A nanobody against a DUF2218 protein, mutant by mutant

The starting design was a 125-residue nanobody that laid its CDR2 and CDR3 loops across the strands of a DUF2218 domain-containing protein from Pseudomonadaceae, with CDR3 reaching onto a neighbouring helix. All structures and outcomes described here were computed, and none was measured in an experiment.

Target sequence: MTIDLARAVHIVEKAFLPLHGEVREDPSDASFSFAVTDGSQVLASVAHVARSQYSHAGHLAALIERTRLELAHDGHLLEPWSMPG

Starting nanobody: QVQLQESGGGLVQAGGSLRLSCTTSGFTSDNFAISWFRQAPGEEREFVGAIVNGFGLTDYADSVKGRFTISRDNAKNTFYLQMNSLKTEDTAVYYCAAKIIDNGISSIRRDLDYWGQGTQVTVSS

The predicted pose of the binder on its target:
Amino acid sequence: MTIDLARAVHIVEKAFLPLHGEVREDPSDASFSFAVTDGSQVLASVAHVARSQYSHAGHLAALIERTRLELAHDGHLLEPWSMPG
Amino acid sequence: QVQLQESGGGLVQAGGSLRLSCTTSGFTSDNFAISWFRQAPGEEREFVGAIVNGFGLTDYADSVKGRFTISRDNAKNTFYLQMNSLKTEDTAVYYCAAKIIDNGISSIRRDLDYWGQGTQVTVSS
Repeated sequence: MTIDLARAVHIVEKAFLPLHGEVREDPSDASFSFAVTDGSQVLASVAHVARSQYSHAGHLAALIERTRLELAHDGHLLEPWSMPG
Repeated sequence: QVQLQESGGGLVQAGGSLRLSCTTSGFTSDNFAISWFRQAPGEEREFVGAIVNGFGLTDYADSVKGRFTISRDNAKNTFYLQMNSLKTEDTAVYYCAAKIIDNGISSIRRDLDYWGQGTQVTVSS
């Protein structure tokens, strides 16, 4: 199943609870960037997630899981998450 | 090549205000952060605050929250540190630095990629 930009953005916004997933789309190339914040600090930032990286569920899930792992290594507690169907 | 140049430092009385500028060049994309650090004599360089370009998200050290504000001009090549309610403890050399953000995971508080030369801020009582 191919994931479009709007769906990918929605998934990323909900992937880091209780932290905040902030997403910025770039319509010129259908890419997006995201940052994870706790409301006061910027904890991680990832730029230029291209269509080839998010259009396949396995690729998008891997990016999210890697980001979650880095946040956990930094001591941030995250709610359980799995890639939606 | 990314280059950063600070300006606007000087002498100011406690309680006063000062605005620092960081003029940038050489970025190949909008995906970067500009961070401010300061270093007083005999001390380690400390994080002051940062802005993630594009997002406009900001992050400030607790010691400056509510007093310092980071912004960007519309020309995209200059970033500002507005310092209000200055204290003698704010005396330091202030540096701007940049982090290139790619599709790897980046921190904006450490491991900055490019640094300016610094500008002296002296707050007198």

Residues are numbered sequentially along each chain, not by an antibody scheme. In CDR3, Asp102 and Asn103 formed backbone hydrogen bonds with target Ala47, and Ser106 did the same with target Ser45. Binder Ile101 lay along this stretch, while Ile105 faced the helix. In CDR2, Phe55 covered target residues 22–24 and 33–35. Binder Val52, Asp59 and Ile108 gathered around Val42 in a target loop.

The first mutant, T58S+S106I, was predicted to bind far worse than the start. Binder Thr58 had only grazed the target, whereas Ser106 had paired with the backbone of target Ser45. A branched isoleucine might crowd that pairing, but the mutant could not be placed reliably on the target, and either mutation could have been responsible.

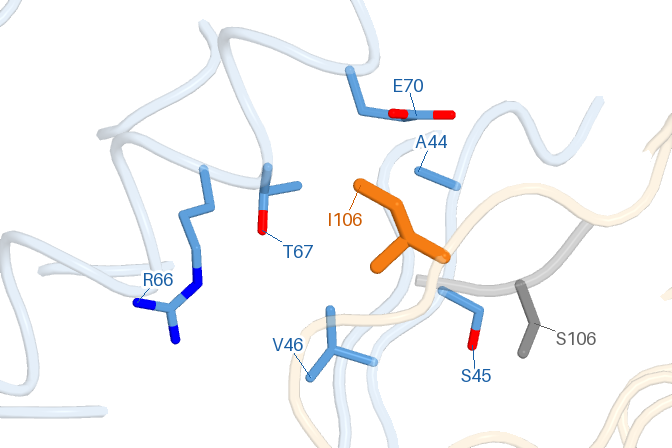
S106I is shown with the old side chain in gray, the new one in orange and target residues, including Ser45, Val46 and Glu70, in blue. Dashes in these pictures mark polar contacts in a single prediction; the text follows the consensus of the predictions, so the two can differ.

F55V+D102I was predicted to be severely damaging. No dependable binding arrangement emerged. Valine is probably too small to span the target strands around Val23 and Phe34 as the phenylalanine ring had, although replacing binder Asp102 beside target Ala47 may also have mattered.

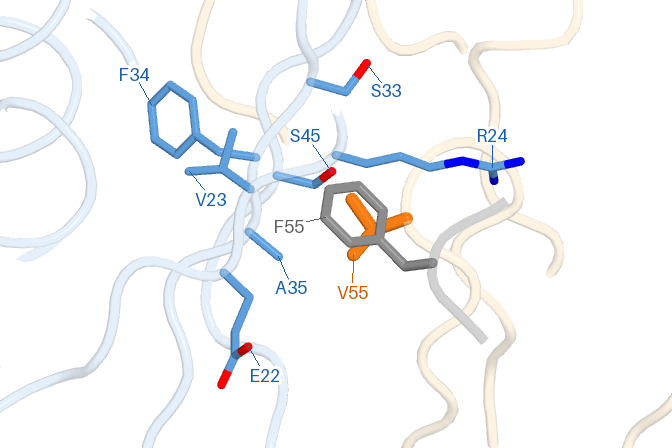
F55V is shown against target residues 22–24 and 33–35.

With I105V, predicted affinity increased greatly, and this mutant became the parent, the design on which further mutations were made. Valine, one carbon smaller, kept contact with target Val46, Thr67 and Glu70 but no longer reached Arg66. Binder Asn103 also came to rest against target Gln53. The shorter side chain may have let CDR3 settle more comfortably against the target.

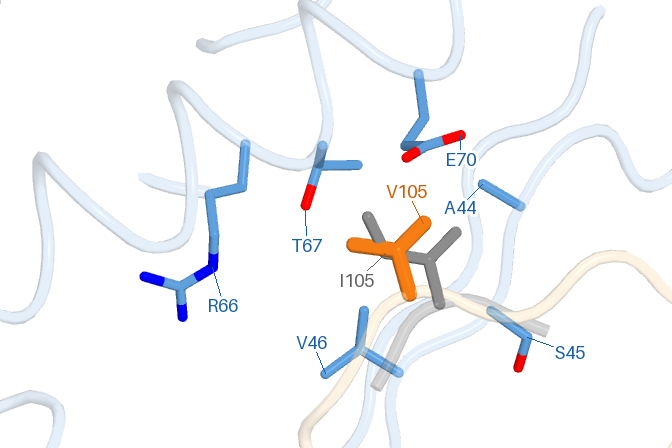
I105V is shown with target Val46, Arg66, Thr67 and Glu70.

The predicted effect of F55Y+D102Y on this parent was strongly negative. Tyrosine added a hydroxyl to the ring lying on the target strands, and a second tyrosine put bulk beside the backbone bond to target Ala47. Either could have been hard to accommodate, and there was no trustworthy structure to distinguish them.

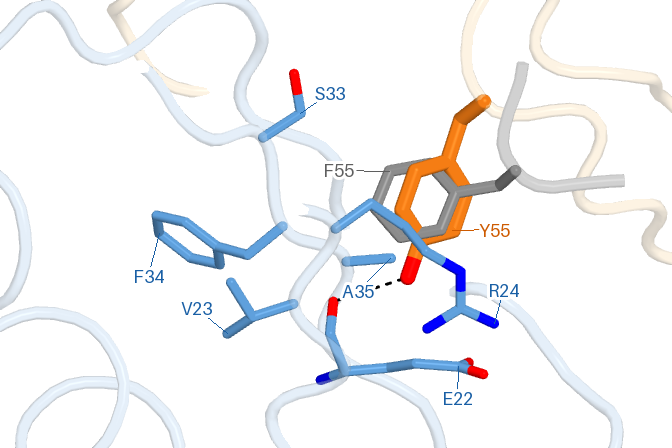
F55Y is shown with target Glu22, Arg24, Ser33 and Phe34.

G54Y+R109Q was predicted to weaken binding sharply. In the parent, Gly54 sat just within reach of target Arg24, and Arg109 leaned on target Gln41. Glycine permits tight turns and takes little room, so tyrosine may have distorted CDR2, but the mutant's position on the target was uncertain.

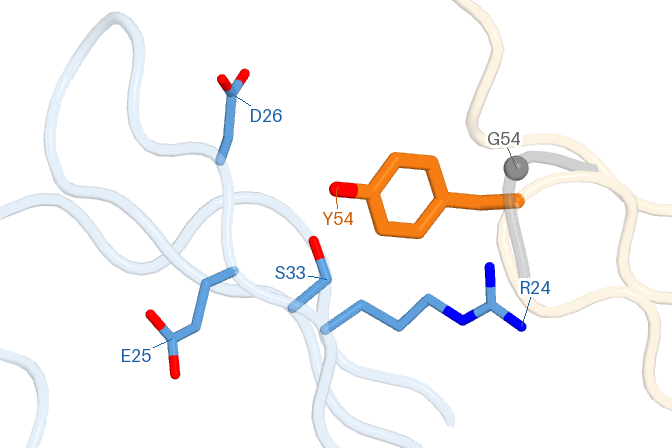
G54Y is shown near target Arg24, Asp26 and Ser33.

L57V+D102L+V105S was predicted to bind much worse, and it yielded no convincing complex. It shortened the leucine that had touched target Glu22, removed a charge near target Ala47 and put a small polar serine against the helix. Lost hydrophobic contact is a plausible cause, though the three effects could not be separated.

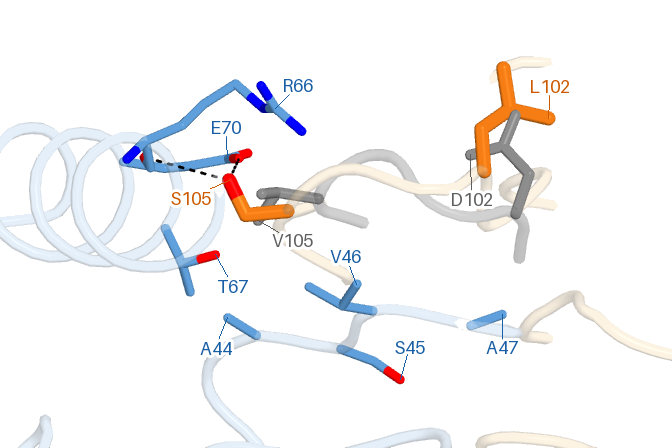
V105S and D102L are shown with target Val46, Ala47, Thr67 and Glu70.

On its own, I108H was predicted to be highly damaging. Histidine still touched target Val42, but binder Asp59 lost its hydrogen bond to that residue's backbone. Binder Arg109 also left target Gln41, and Phe55 left target Val23. A flat, polar ring apparently fitted this spot poorly enough to disturb other parts of the interface.

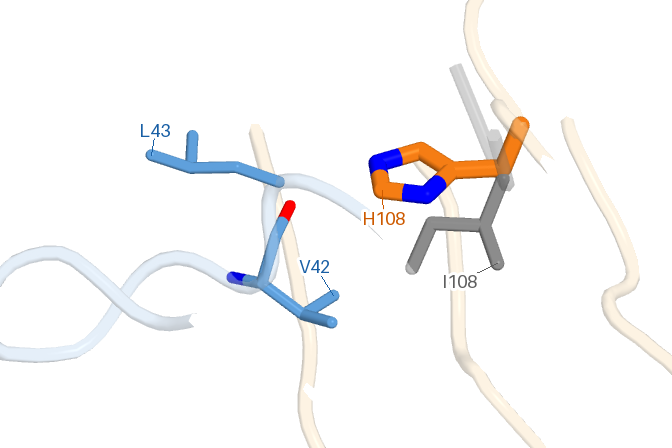
I108H is shown beside target Val42 and Leu43.

Predicted affinity decreased with D102T+N103S+V105I. The backbone bonds to target Ala47 survived, but the shorter Ser103 gave up asparagine's hydrogen bond and packing with target Gln53. Isoleucine at binder position 105 again reached target Arg66. Since that reversed the earlier favourable mutation, it probably accounted for some of the decline.

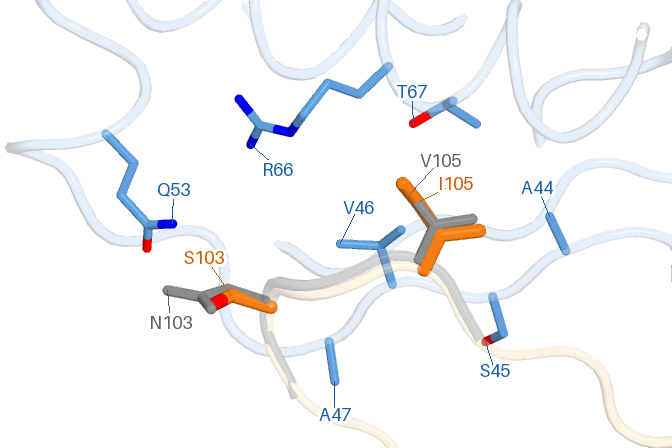
V105I and N103S are shown with target Ala47, Gln53, Arg66 and Thr67.

For G104L+S106F, the predicted effect was very negative. Both mutations put large hydrophobic groups where small residues had run alongside target Ser45 and Val46. They may have kept the two backbones from meeting, although no reliable model of the complex was available to show it.

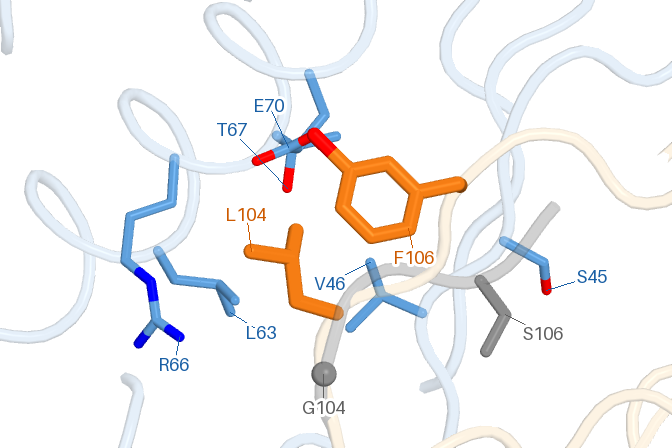
G104L and S106F are shown with target Ser45, Val46, Leu63 and Glu70.

G104E+S107N was predicted to be advantageous, and both mutations were carried forward. Glu104 only brushed target Ser45 and Val46, as glycine had. Asn107 made glancing contact with target Leu43 and Asp74, where serine had no consistent partner. Such faint contacts do not explain the gain.

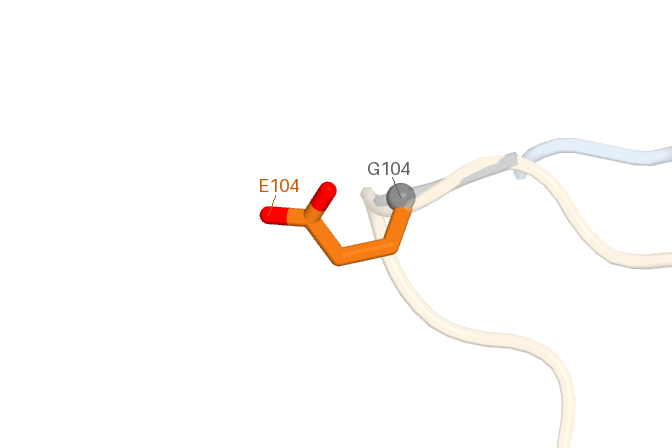
G104E is shown with no target residue close enough to be drawn.

L57N was predicted to bind far worse than the new parent. Residue 57 moved from target Glu22 to Val42, while binder Asp59 lost both its packing and its hydrogen bond there, and Arg109 lost target Gln41. A new hydrogen bond from binder Asn107 to target Asp74 did not make up for this. Leucine's nonpolar bulk may have helped keep CDR2 aligned.

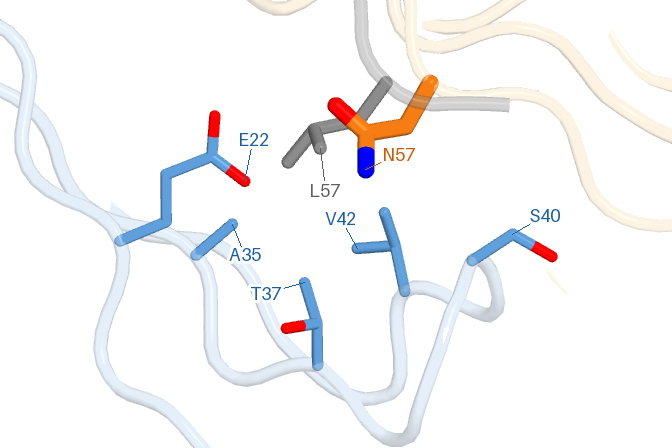
L57N is shown with target Glu22, Ser40 and Val42.

V52D+L57G+E104M brought a large decrease in predicted affinity. Asp52 stayed against target Val42 and bonded to Ser45, Gly57 no longer reached target Glu22, and Met104 merely skimmed the surface. Binder Thr58, Asp59 and Asn107 found new hydrogen bonds, but Asp59 and Ile108 lost their hold on target Val42. The added polar contacts seem to have been a poor exchange for packing around that valine.

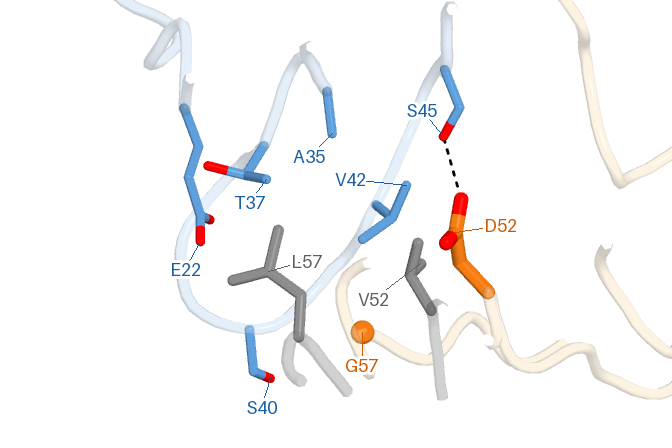
V52D and L57G are shown with target Glu22, Val42 and Ser45.

I101T+N103F+R109S was predicted to weaken binding greatly. Threonine offered less nonpolar surface to target residues 45–47, phenylalanine could not reproduce asparagine's hydrogen bond to target Gln53, and serine lacked arginine's reach toward target Gln41. With no credible placement for the mutant, these remained possible causes only.

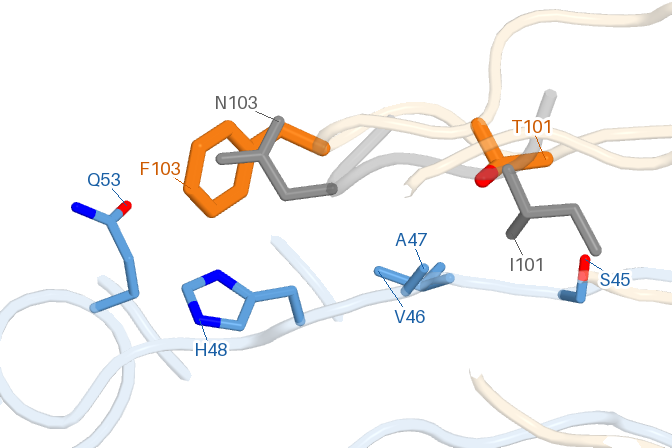
N103F and I101T are shown with target Val46, Ala47, His48 and Gln53.

N31D+D102T+S106N was predicted to strengthen binding and became the next parent. In CDR1, Asp31 kept its contact with target Ala47 and formed a salt bridge with the positively charged target Arg24. Thr102 preserved the backbone bond to Ala47, while Asn106 kept its pairing with target Ser45 and added a hydrogen bond to that residue's backbone. Binder Val105 lost contact with target Val46. The new polar interactions plausibly helped, but none of the mutations was tested alone.

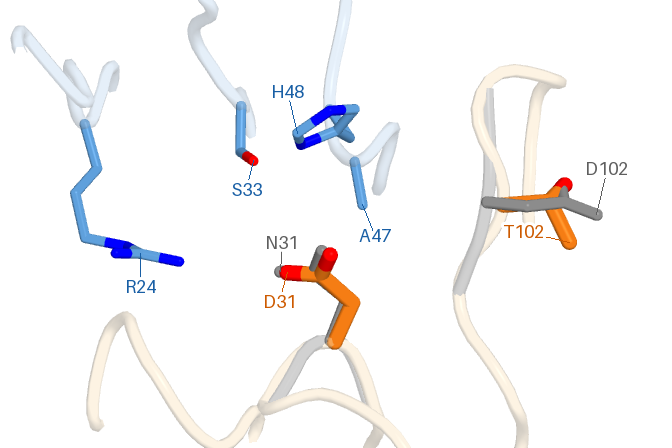
N31D and D102T are shown with target Arg24, Ser33, Ala47 and His48.

D59N had a strongly negative predicted effect. Asparagine retained the contact with target Gln41 and the hydrogen bond to the Val42 backbone, but no longer packed against Val42. That small structural difference hardly explains so large a loss, which suggests that aspartate's charge may matter.

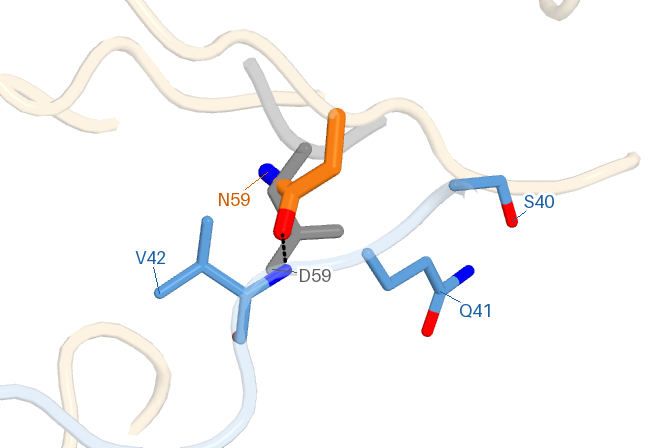
D59N is shown beside target Ser40, Gln41 and Val42.

V105E was predicted to be very damaging. Glutamate still touched target Thr67 and Glu70 and traded Arg66 for Ala44, but its negative charge ended up close to that of Glu70. Repulsion in a spot that had held a compact nonpolar group is the likely reason.

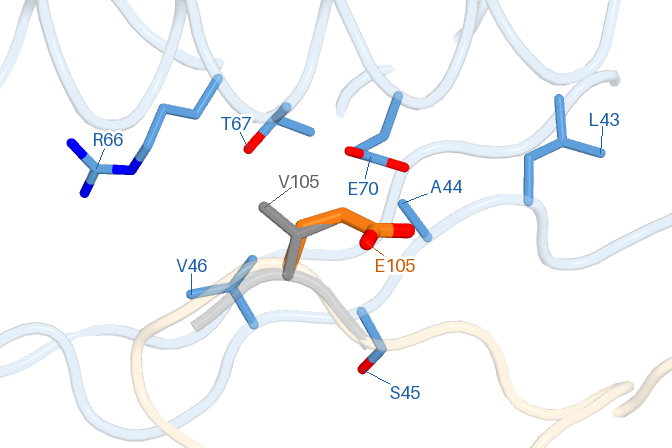
V105E is shown with target Ala44, Arg66, Thr67 and Glu70.

I108V was predicted to be tolerated, with essentially no change, and the parent was kept. Valine made only light contact with target Val42, where isoleucine had packed against it. Taken with the histidine mutant, this suggests that aliphatic character mattered more here than full reach.

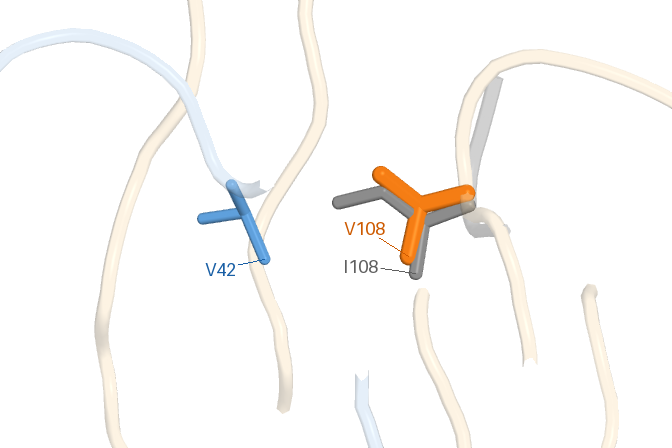
I108V is shown next to target Val42.

The best design overall therefore carried N31D+D102T+G104E+I105V+S106N+S107N and was predicted to bind far better than the start. Its confidently modelled interface also included a hydrogen bond from framework Lys65 to target Ser40 and a salt bridge from binder Arg110 to target Asp74.

Final nanobody: QVQLQESGGGLVQAGGSLRLSCTTSGFTSDDFAISWFRQAPGEEREFVGAIVNGFGLTDYADSVKGRFTISRDNAKNTFYLQMNSLKTEDTAVYYCAAKIITNEVNNIRRDLDYWGQGTQVTVSS

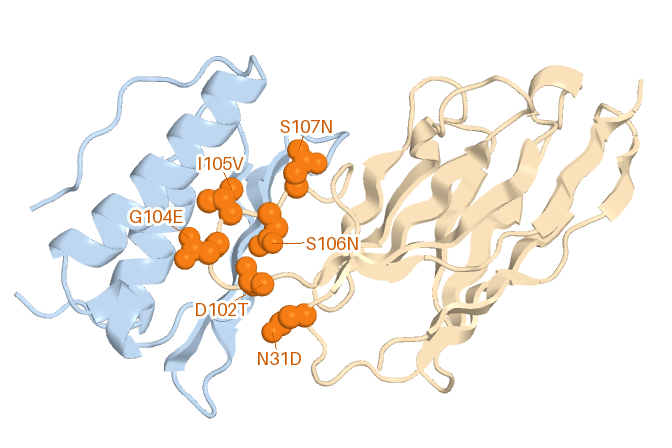
The final complex is shown with the target in pale blue, the binder in pale orange and the side chains that differ from the start as orange spheres.

For this target, the predictions favour a CDR3 whose backbone pairs with target Ser45 and Ala47, with a compact nonpolar valine at binder position 105 facing the helix. Around target Val42 and Glu22, they favour aspartate at binder position 59, leucine at 57 and isoleucine or valine at 108. Support is less direct, coming from combined mutations, for keeping binder Phe55 on the strands, Val52 and Ile101 as nonpolar contacts and Asn103 near target Gln53. The same caution applies to Asp31 opposite target Arg24 and Asn106 beside target Ser45.

The predictions argue against extra length or negative charge at binder position 105, histidine at 108 and asparagine at 57 or 59. Large hydrophobic residues at 102, 104 or 106 appeared only in mutants predicted to bind much worse, though always alongside other changes. New hydrogen bonds did not rescue any mutant that lost its packing around target Val42.